Mutating a nanobody against BolA

The target is the cell division protein BolA from unclassified Gammaproteobacteria, and the binder is a nanobody. All structures and effects here come from a computational model and, however plausible, have not been checked by experiment.

Target sequence: MNIKSIEDELQNAFPDSQIRVSSEGKLLKLNIKALQFKNITKVKRQQMIYAVINHRIKTGEVHAVSISATGPNEVEK

Starting nanobody: EVQLVESGGGLVQPGGSLRLSCAASGRTSSINAMAWFRQAPGQEREFVAGINLSSGSTLYADSVRGRFTNSRDNSKNTLYLQMNSLRAEDTAVYYCAAQLPGFYFGVIFIDNLDYWGQGTLVTVSS

Predicted complex (target, then binder):
Amino acid sequence: MNIKSIEDELQNAFPDSQIRVSSEGKLLKLNIKALQFKNITKVKRQQMIYAVINHRIKTGEVHAVSISATGPNEVEK
Amino acid sequence: EVQLVESGGGLVQPGGSLRLSCAASGRTSSINAMAWFRQAPGQEREFVAGINLSSGSTLYADSVRGRFTNSRDNSKNTLYLQMNSLRAEDTAVYYCAAQLPGFYFGVIFIDNLDYWGQGTLVTVSS
């Protein structure tokens, strides 16, 4: 799994965001704090992130995801 | 709705083996994936193993890879976790969880498990 490539792709999709990317085998762990997540639901945030990384799921690079998506003034859970 | 019931926990010596079972009941035909998690005292719940029920693909945490094996019996809607070469750090309450279909097809969203069992305690101690 190419962590830097995934990070770059997410940074391009979510400019000026705080992004942390790590992996455990084929489990991709994402922690993203972005202004674009302000006032939208957890599900919608996950959909936005999923759309960016879906091509890696289709190729078999990623089998599972952990997504922490927070808005600009939210406390991460 | 879905109910999950874990069983098979107990006390085992280091190096030993144990097989956990998770029986699913209710509207189980809609389950997309199943997974095992564990939580040791004073620690956050952590992912252990998962299986995509459509593809049969399995996934394991690095800490258990090579020692634990997921399998299932489709006719009984039962997920098994075979745990070999057990260590003291494997001591935890083990939870079974199930994921319903969503916008995410072909991947396990470990943050979005819809149903959880009650847990079964595994203690590895000499």

Residues are numbered sequentially along each chain, not by an antibody scheme. The starting design sits mainly on its CDR3 loop. Binder Ile108 and Ile110 make backbone hydrogen bonds along a target strand, at His63 and Val65, and binder Asp111 bonds to target Ser66 and the Ile67 backbone. Binder Phe103 lies against a target helix at Val43, Gln46, Gln47 and Tyr50, while binder Phe109 bridges helix and strand. Binder Leu59 in CDR2 and Asp62 in the framework add outlying contacts.

Each variant is compared with the parent sequence, the best design so far. Mutations always refer to the binder.

1. Q: What follows from changing leucine 100 to isoleucine, proline 101 to glycine and asparagine 112 to glycine, all in CDR3? A: The set is predicted to be harmful. The parent's Asn112 hydrogen-bonds to target Gln46, while the other two have no steady contact. The variant has no reliable placement, so its contacts are unknown. Two new glycines may make the loop too flexible.

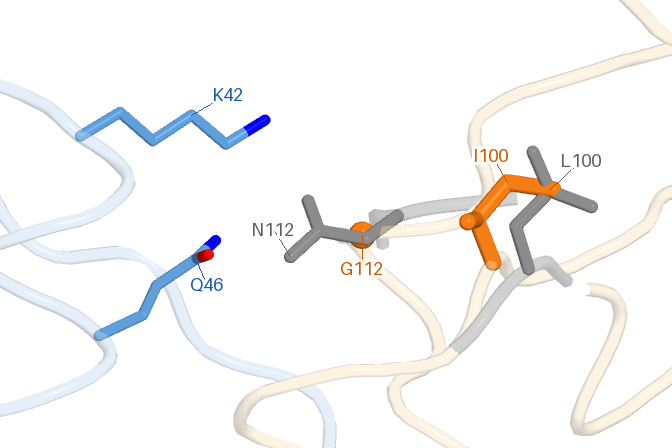
Asparagine 112 to glycine and leucine 100 to isoleucine with target Lys42 and Gln46, showing old side chains in gray, new ones in orange and target residues in blue. Throughout, dashed lines are the polar contacts of just the one model drawn; some don't hold up in repeat predictions, and the text doesn't count them.

2. Q: How does CDR3 take phenylalanine 103 to arginine with phenylalanine 109 to leucine? A: This pair is expected to hurt. Both parent rings rest on target Gln46 and Tyr50, and the model cannot settle where the variant sits. A charged chain and a smaller aliphatic one may be poor substitutes for broad, flat surfaces.

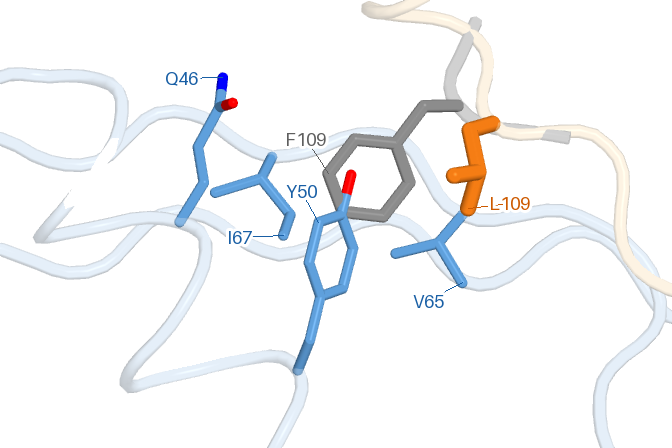
Phenylalanine 109 to leucine with target Gln46, Tyr50, Val65 and Ile67.

3. Q: What about glycine 106 to arginine and isoleucine 110 to serine in CDR3? A: The variant is predicted to be harmful. The parent's Gly106 only grazes target Ile57 and His63, whereas Ile110 covers target Leu27 and Ser66. No dependable arrangement emerges. Serine could keep the backbone bond to target Val65 but offers little nonpolar surface, and arginine may crowd the loop.

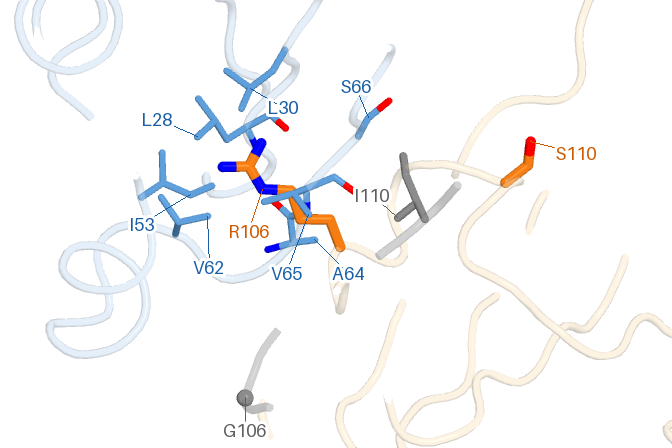
Isoleucine 110 to serine and glycine 106 to arginine, laid onto the parent's pose, with target residues including Val62, Ala64, Val65 and Ser66.

4. Q: What happens with phenylalanine 103 to histidine and phenylalanine 105 to tryptophan? A: These mutations are expected to hurt. In the parent, Phe103 lies along the target helix and Phe105 bonds through its backbone to target Tyr50. The variant's position is uncertain. Histidine may be too small and polar for the helix face, or tryptophan too bulky for its place.

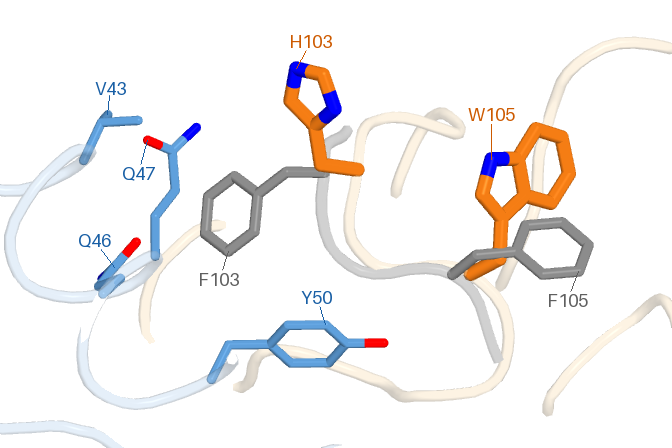
Phenylalanine 103 to histidine and phenylalanine 105 to tryptophan with target Val43, Gln46, Gln47 and Tyr50.

5. Q: What comes of threonine 58 to valine in CDR2 plus asparagine 112 to lysine in CDR3? A: Together they are predicted to be harmful. The parent's Thr58 just brushes target His63, and Asn112 bonds to target Gln46. The new complex is poorly defined. Lysine might bring positive charge too near target Lys42, though its share of the effect is unknown.

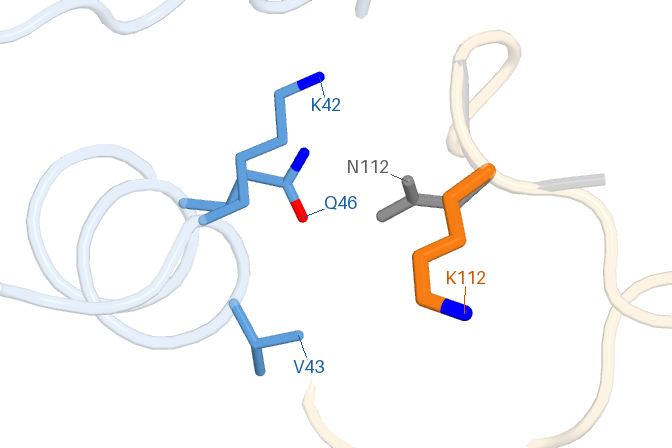
Asparagine 112 to lysine with target Lys42, Val43 and Gln46.

6. Q: How does phenylalanine 105 to tryptophan fare alongside asparagine 112 to glycine? A: The combination is expected to hurt. The parent residues hydrogen-bond to target Tyr50 and Gln46 respectively, and the variant cannot be placed with confidence. Both mutations appear in earlier variants, but never alone, so neither can be singled out.

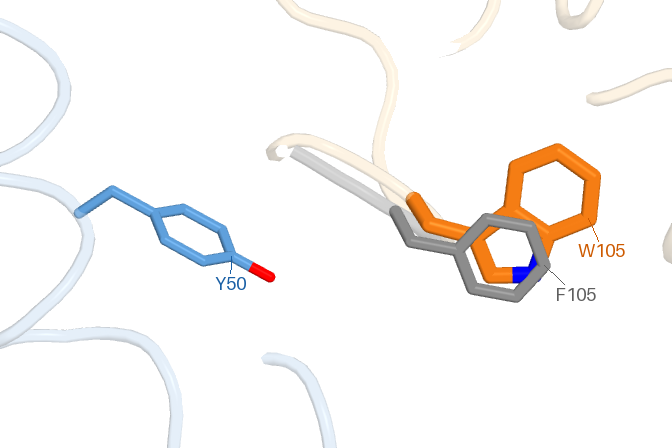
Phenylalanine 105 to tryptophan with target Tyr50.

7. Q: What if we change leucine 59 to phenylalanine in CDR2 and phenylalanine 103 to isoleucine in CDR3? A: The exchange is predicted to be harmful. The parent's Leu59 nestles against target Leu27 and Ala64, and Phe103 against the helix. The model finds no convincing fit for the variant. Both positions stay hydrophobic, which suggests that shape matters too.

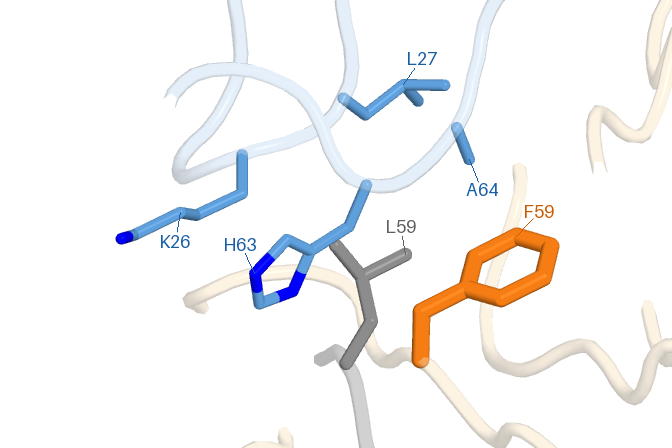
Leucine 59 to phenylalanine with target Lys26, Leu27, His63 and Ala64.

8. Q: What do tyrosine 104 to glycine, phenylalanine 105 to methionine and asparagine 112 to glutamate do? A: These three are expected to hurt. The parent's Tyr104 leans on target Tyr50, Phe105 bonds to that same residue, and Asn112 bonds to target Gln46. With no trustworthy structure to inspect, one guess is that removing two neighbouring rings unsettles the loop beside the helix.

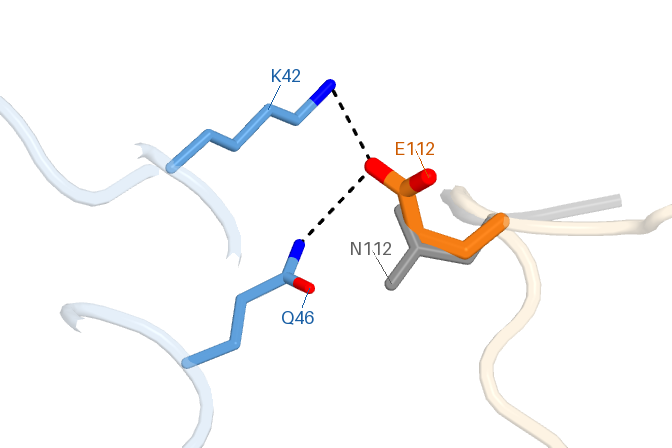
Asparagine 112 to glutamate with target Lys42 and Gln46.

9. Q: What results from asparagine 52 to isoleucine in CDR2, with phenylalanine 105 to proline and phenylalanine 109 to proline in CDR3? A: The set is predicted to be harmless, about level with the parent sequence, which is retained. Binder Ile52 gains a contact with target His63 that asparagine lacks. Pro105 loses the bond to target Tyr50 and only skims target Ile57, and Pro109 hardly reaches target Tyr50 and Val65. Binder Asn112 also loses its bond to target Gln46. The new contact or a stiffer loop may offset these losses.

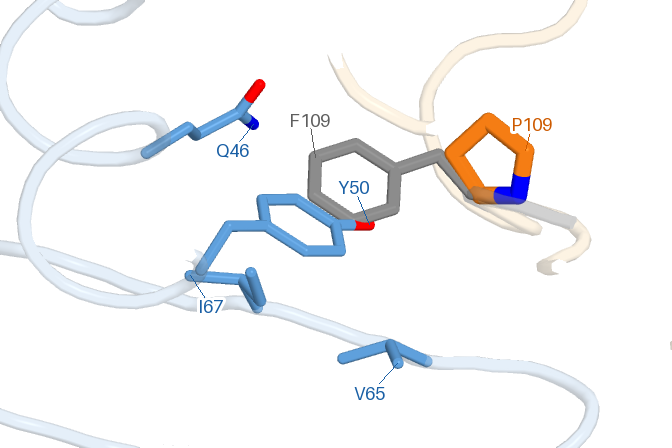
Phenylalanine 109 to proline with target Gln46, Tyr50, Val65 and Ile67.

10. Q: How do phenylalanine 105 to tyrosine, isoleucine 108 to phenylalanine and phenylalanine 109 to aspartate work out? A: The prediction is that they are harmful. The parent's Phe105 bonds to target Tyr50, Ile108 pairs with the strand over target Ala64, and Phe109 touches target Val65 and Ile67. The variant's placement is unresolved. Aspartate may put a charge in a largely nonpolar space, and a ring at 108 may disturb the pairing.

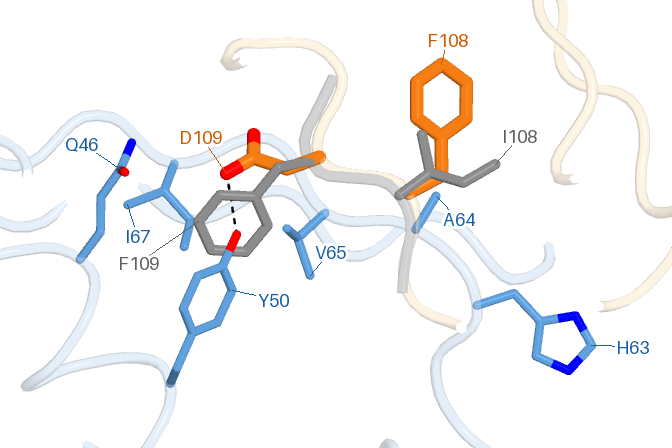
Phenylalanine 109 to aspartate and isoleucine 108 to phenylalanine with target Gln46, Tyr50, His63, Ala64, Val65 and Ile67.

11. Q: What about phenylalanine 103 to tyrosine with phenylalanine 109 to leucine? A: The pair is expected to hurt. Again both parent rings on target Gln46 and Tyr50 change, and no clear docking results. Tyrosine adds only a hydroxyl, so suspicion falls on the leucine shared with variant 2, although neither variant isolates it.

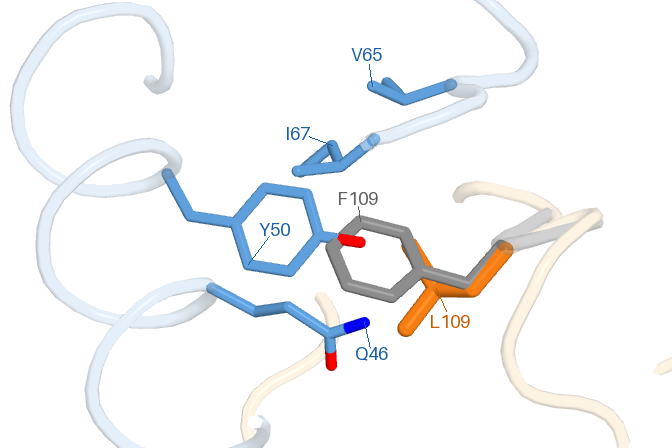
Phenylalanine 109 to leucine with target Gln46, Tyr50, Val65 and Ile67.

12. Q: What follows from asparagine 52 to isoleucine and serine 57 to isoleucine in CDR2, plus aspartate 111 to glutamate in CDR3? A: This variant is predicted to be very helpful, and it becomes the parent sequence. Both isoleucines press against target His63, where the old polar residues make no steady contact. Glu111 keeps the bonds to target Ser66 and the Ile67 backbone, and its longer chain also rests on Ile67. Binder Ile110 gains packing with target Val65, while binder Leu59 leaves target Ala64. Nonpolar cover for the histidine ring is a plausible source of the gain, but the three mutations share the credit.

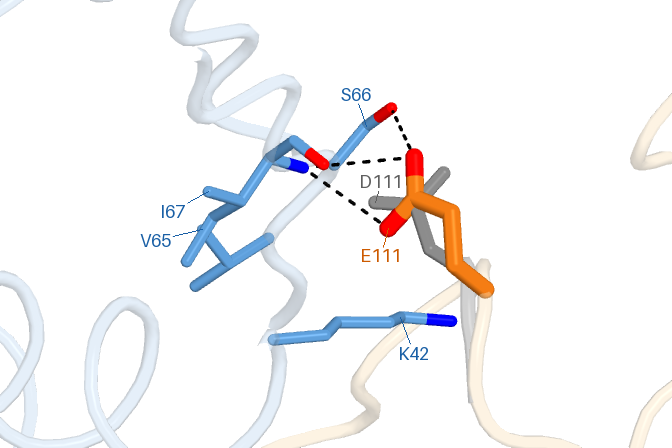
Aspartate 111 to glutamate with target Lys42, Val65, Ser66 and Ile67.

13. Q: What happens with phenylalanine 105 to histidine and glutamate 111 to aspartate? A: The pair is expected to help, and this is the new parent sequence. His105 keeps the backbone bond to target Tyr50. Asp111 keeps both of its position's hydrogen bonds but gives up the packing on target Ile67. These contacts do not explain the improvement.

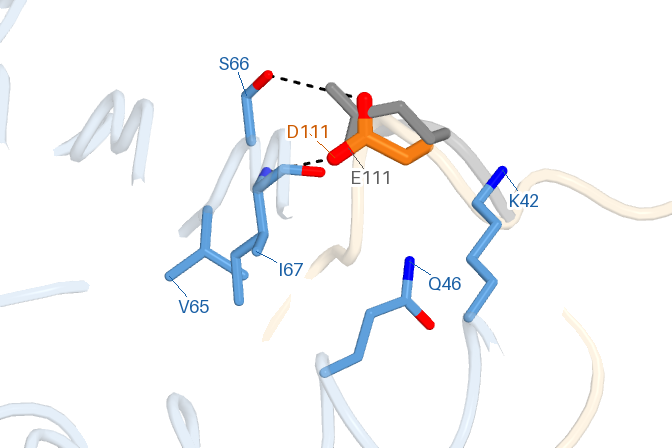
Glutamate 111 to aspartate with target Lys42, Gln46, Val65, Ser66 and Ile67.

14. Q: How does the binder take isoleucine 57 to leucine with phenylalanine 109 to leucine? A: The result is predicted to be very harmful. Binder Leu57 still meets target His63. Leu109, however, keeps only target Val65, losing Gln46, Tyr50 and Ile67. Leucine seems unable to span helix and strand as the ring does, which is the likelier cause.

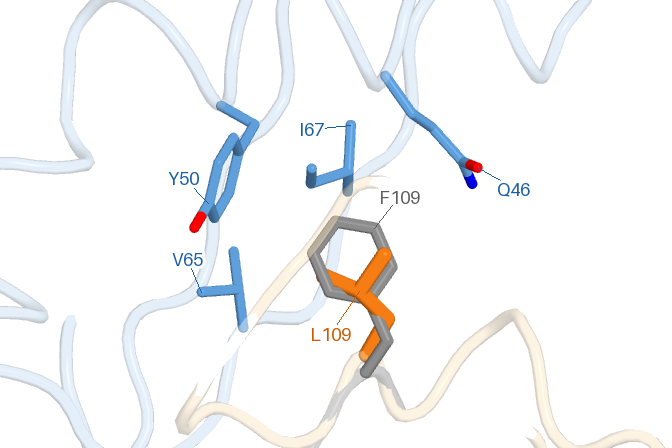
Phenylalanine 109 to leucine with target Gln46, Tyr50, Val65 and Ile67.

15. Q: What comes of isoleucine 57 to threonine and phenylalanine 103 to glutamate? A: They are expected to hurt a great deal. Binder Thr57 stays on target His63, but Glu103 holds none of the ring's helix contacts. Binder His105 loses its bond to target Tyr50, and Phe109 leaves target Gln46 and Val65. New contacts, from binder Tyr104 to target Asn54 and binder Ile110 to target Ala64, do not compensate. Replacing the ring with a charge probably lets the loop shift on the helix.

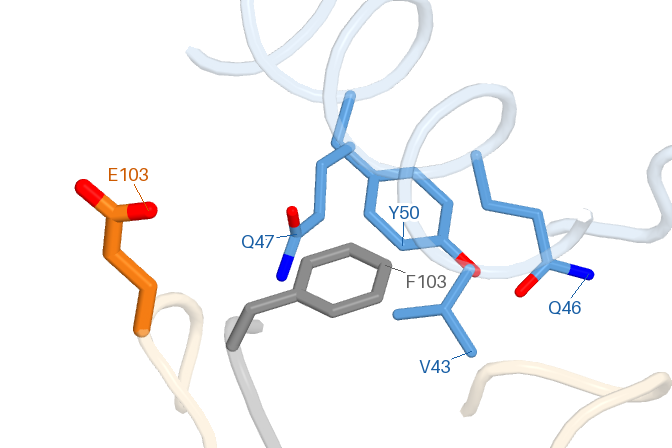
Phenylalanine 103 to glutamate with target Val43, Gln46, Gln47 and Tyr50.

16. Q: What do aspartate 111 to glutamate and asparagine 112 to glycine do together? A: They are predicted to be helpful, and both are carried forward. Glu111 regains the packing on target Ile67 and keeps its hydrogen bonds. Gly112 gives up the bond to target Gln46, while binder Val107 gains contact with target Tyr50. Glycine may let the loop settle differently. It also appears in the unfavourable variants 1 and 6, so its effect may depend on the surrounding sequence.

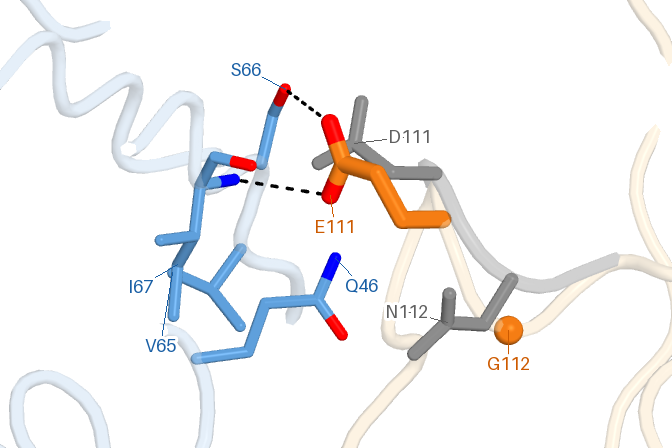
Aspartate 111 to glutamate and asparagine 112 to glycine with target Gln46, Val65, Ser66 and Ile67.

Variant 16 is the best design overall, predicted to be far better than the start and modelled with a confident interface. It carries asparagine 52 to isoleucine, serine 57 to isoleucine, phenylalanine 105 to histidine, aspartate 111 to glutamate and asparagine 112 to glycine.

Final nanobody: EVQLVESGGGLVQPGGSLRLSCAASGRTSSINAMAWFRQAPGQEREFVAGIILSSGITLYADSVRGRFTNSRDNSKNTLYLQMNSLRAEDTAVYYCAAQLPGFYHGVIFIEGLDYWGQGTLVTVSS

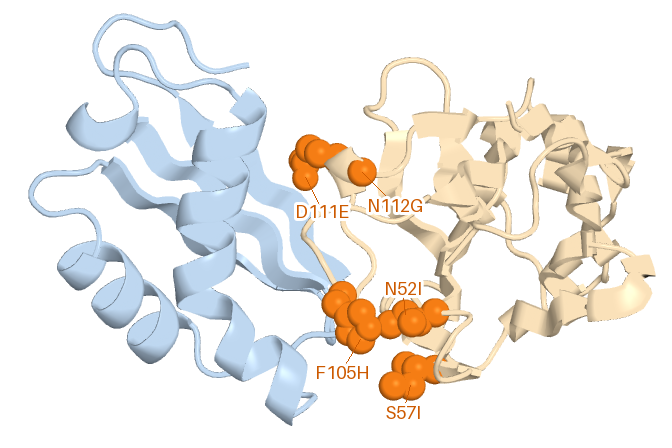
The whole final complex, with the target pale blue, the binder pale orange and side chains that differ from the start as orange spheres.

What does this target want from a binder? The predictions favor a CDR3 that pairs its backbone with target His63 and Val65 through binder Ile108 and Ile110, with nonpolar side chains at 107, 108 and 110. They favor phenylalanine at binder 103 on the helix and at 109 between helix and strand, along with Tyr104 and a backbone bond from His105 at target Tyr50. In CDR2 they favor branched hydrophobic residues at 52 and 57 against target His63. At binder 111, either acidic residue bonds to target Ser66 and Ile67, with glutamate adding some packing. The bond from binder 112 to target Gln46 appears dispensable.

The predictions argue against charges at binder 103 or 109, leucine at 109 and, less firmly, tryptophan at 105 or serine at 110. Every variant that replaces Phe103 fares worse, and Phe109 is replaced without a predicted cost only in the proline variant that also gains Ile52. Since no mutation is tried alone, these preferences remain inferences from combinations.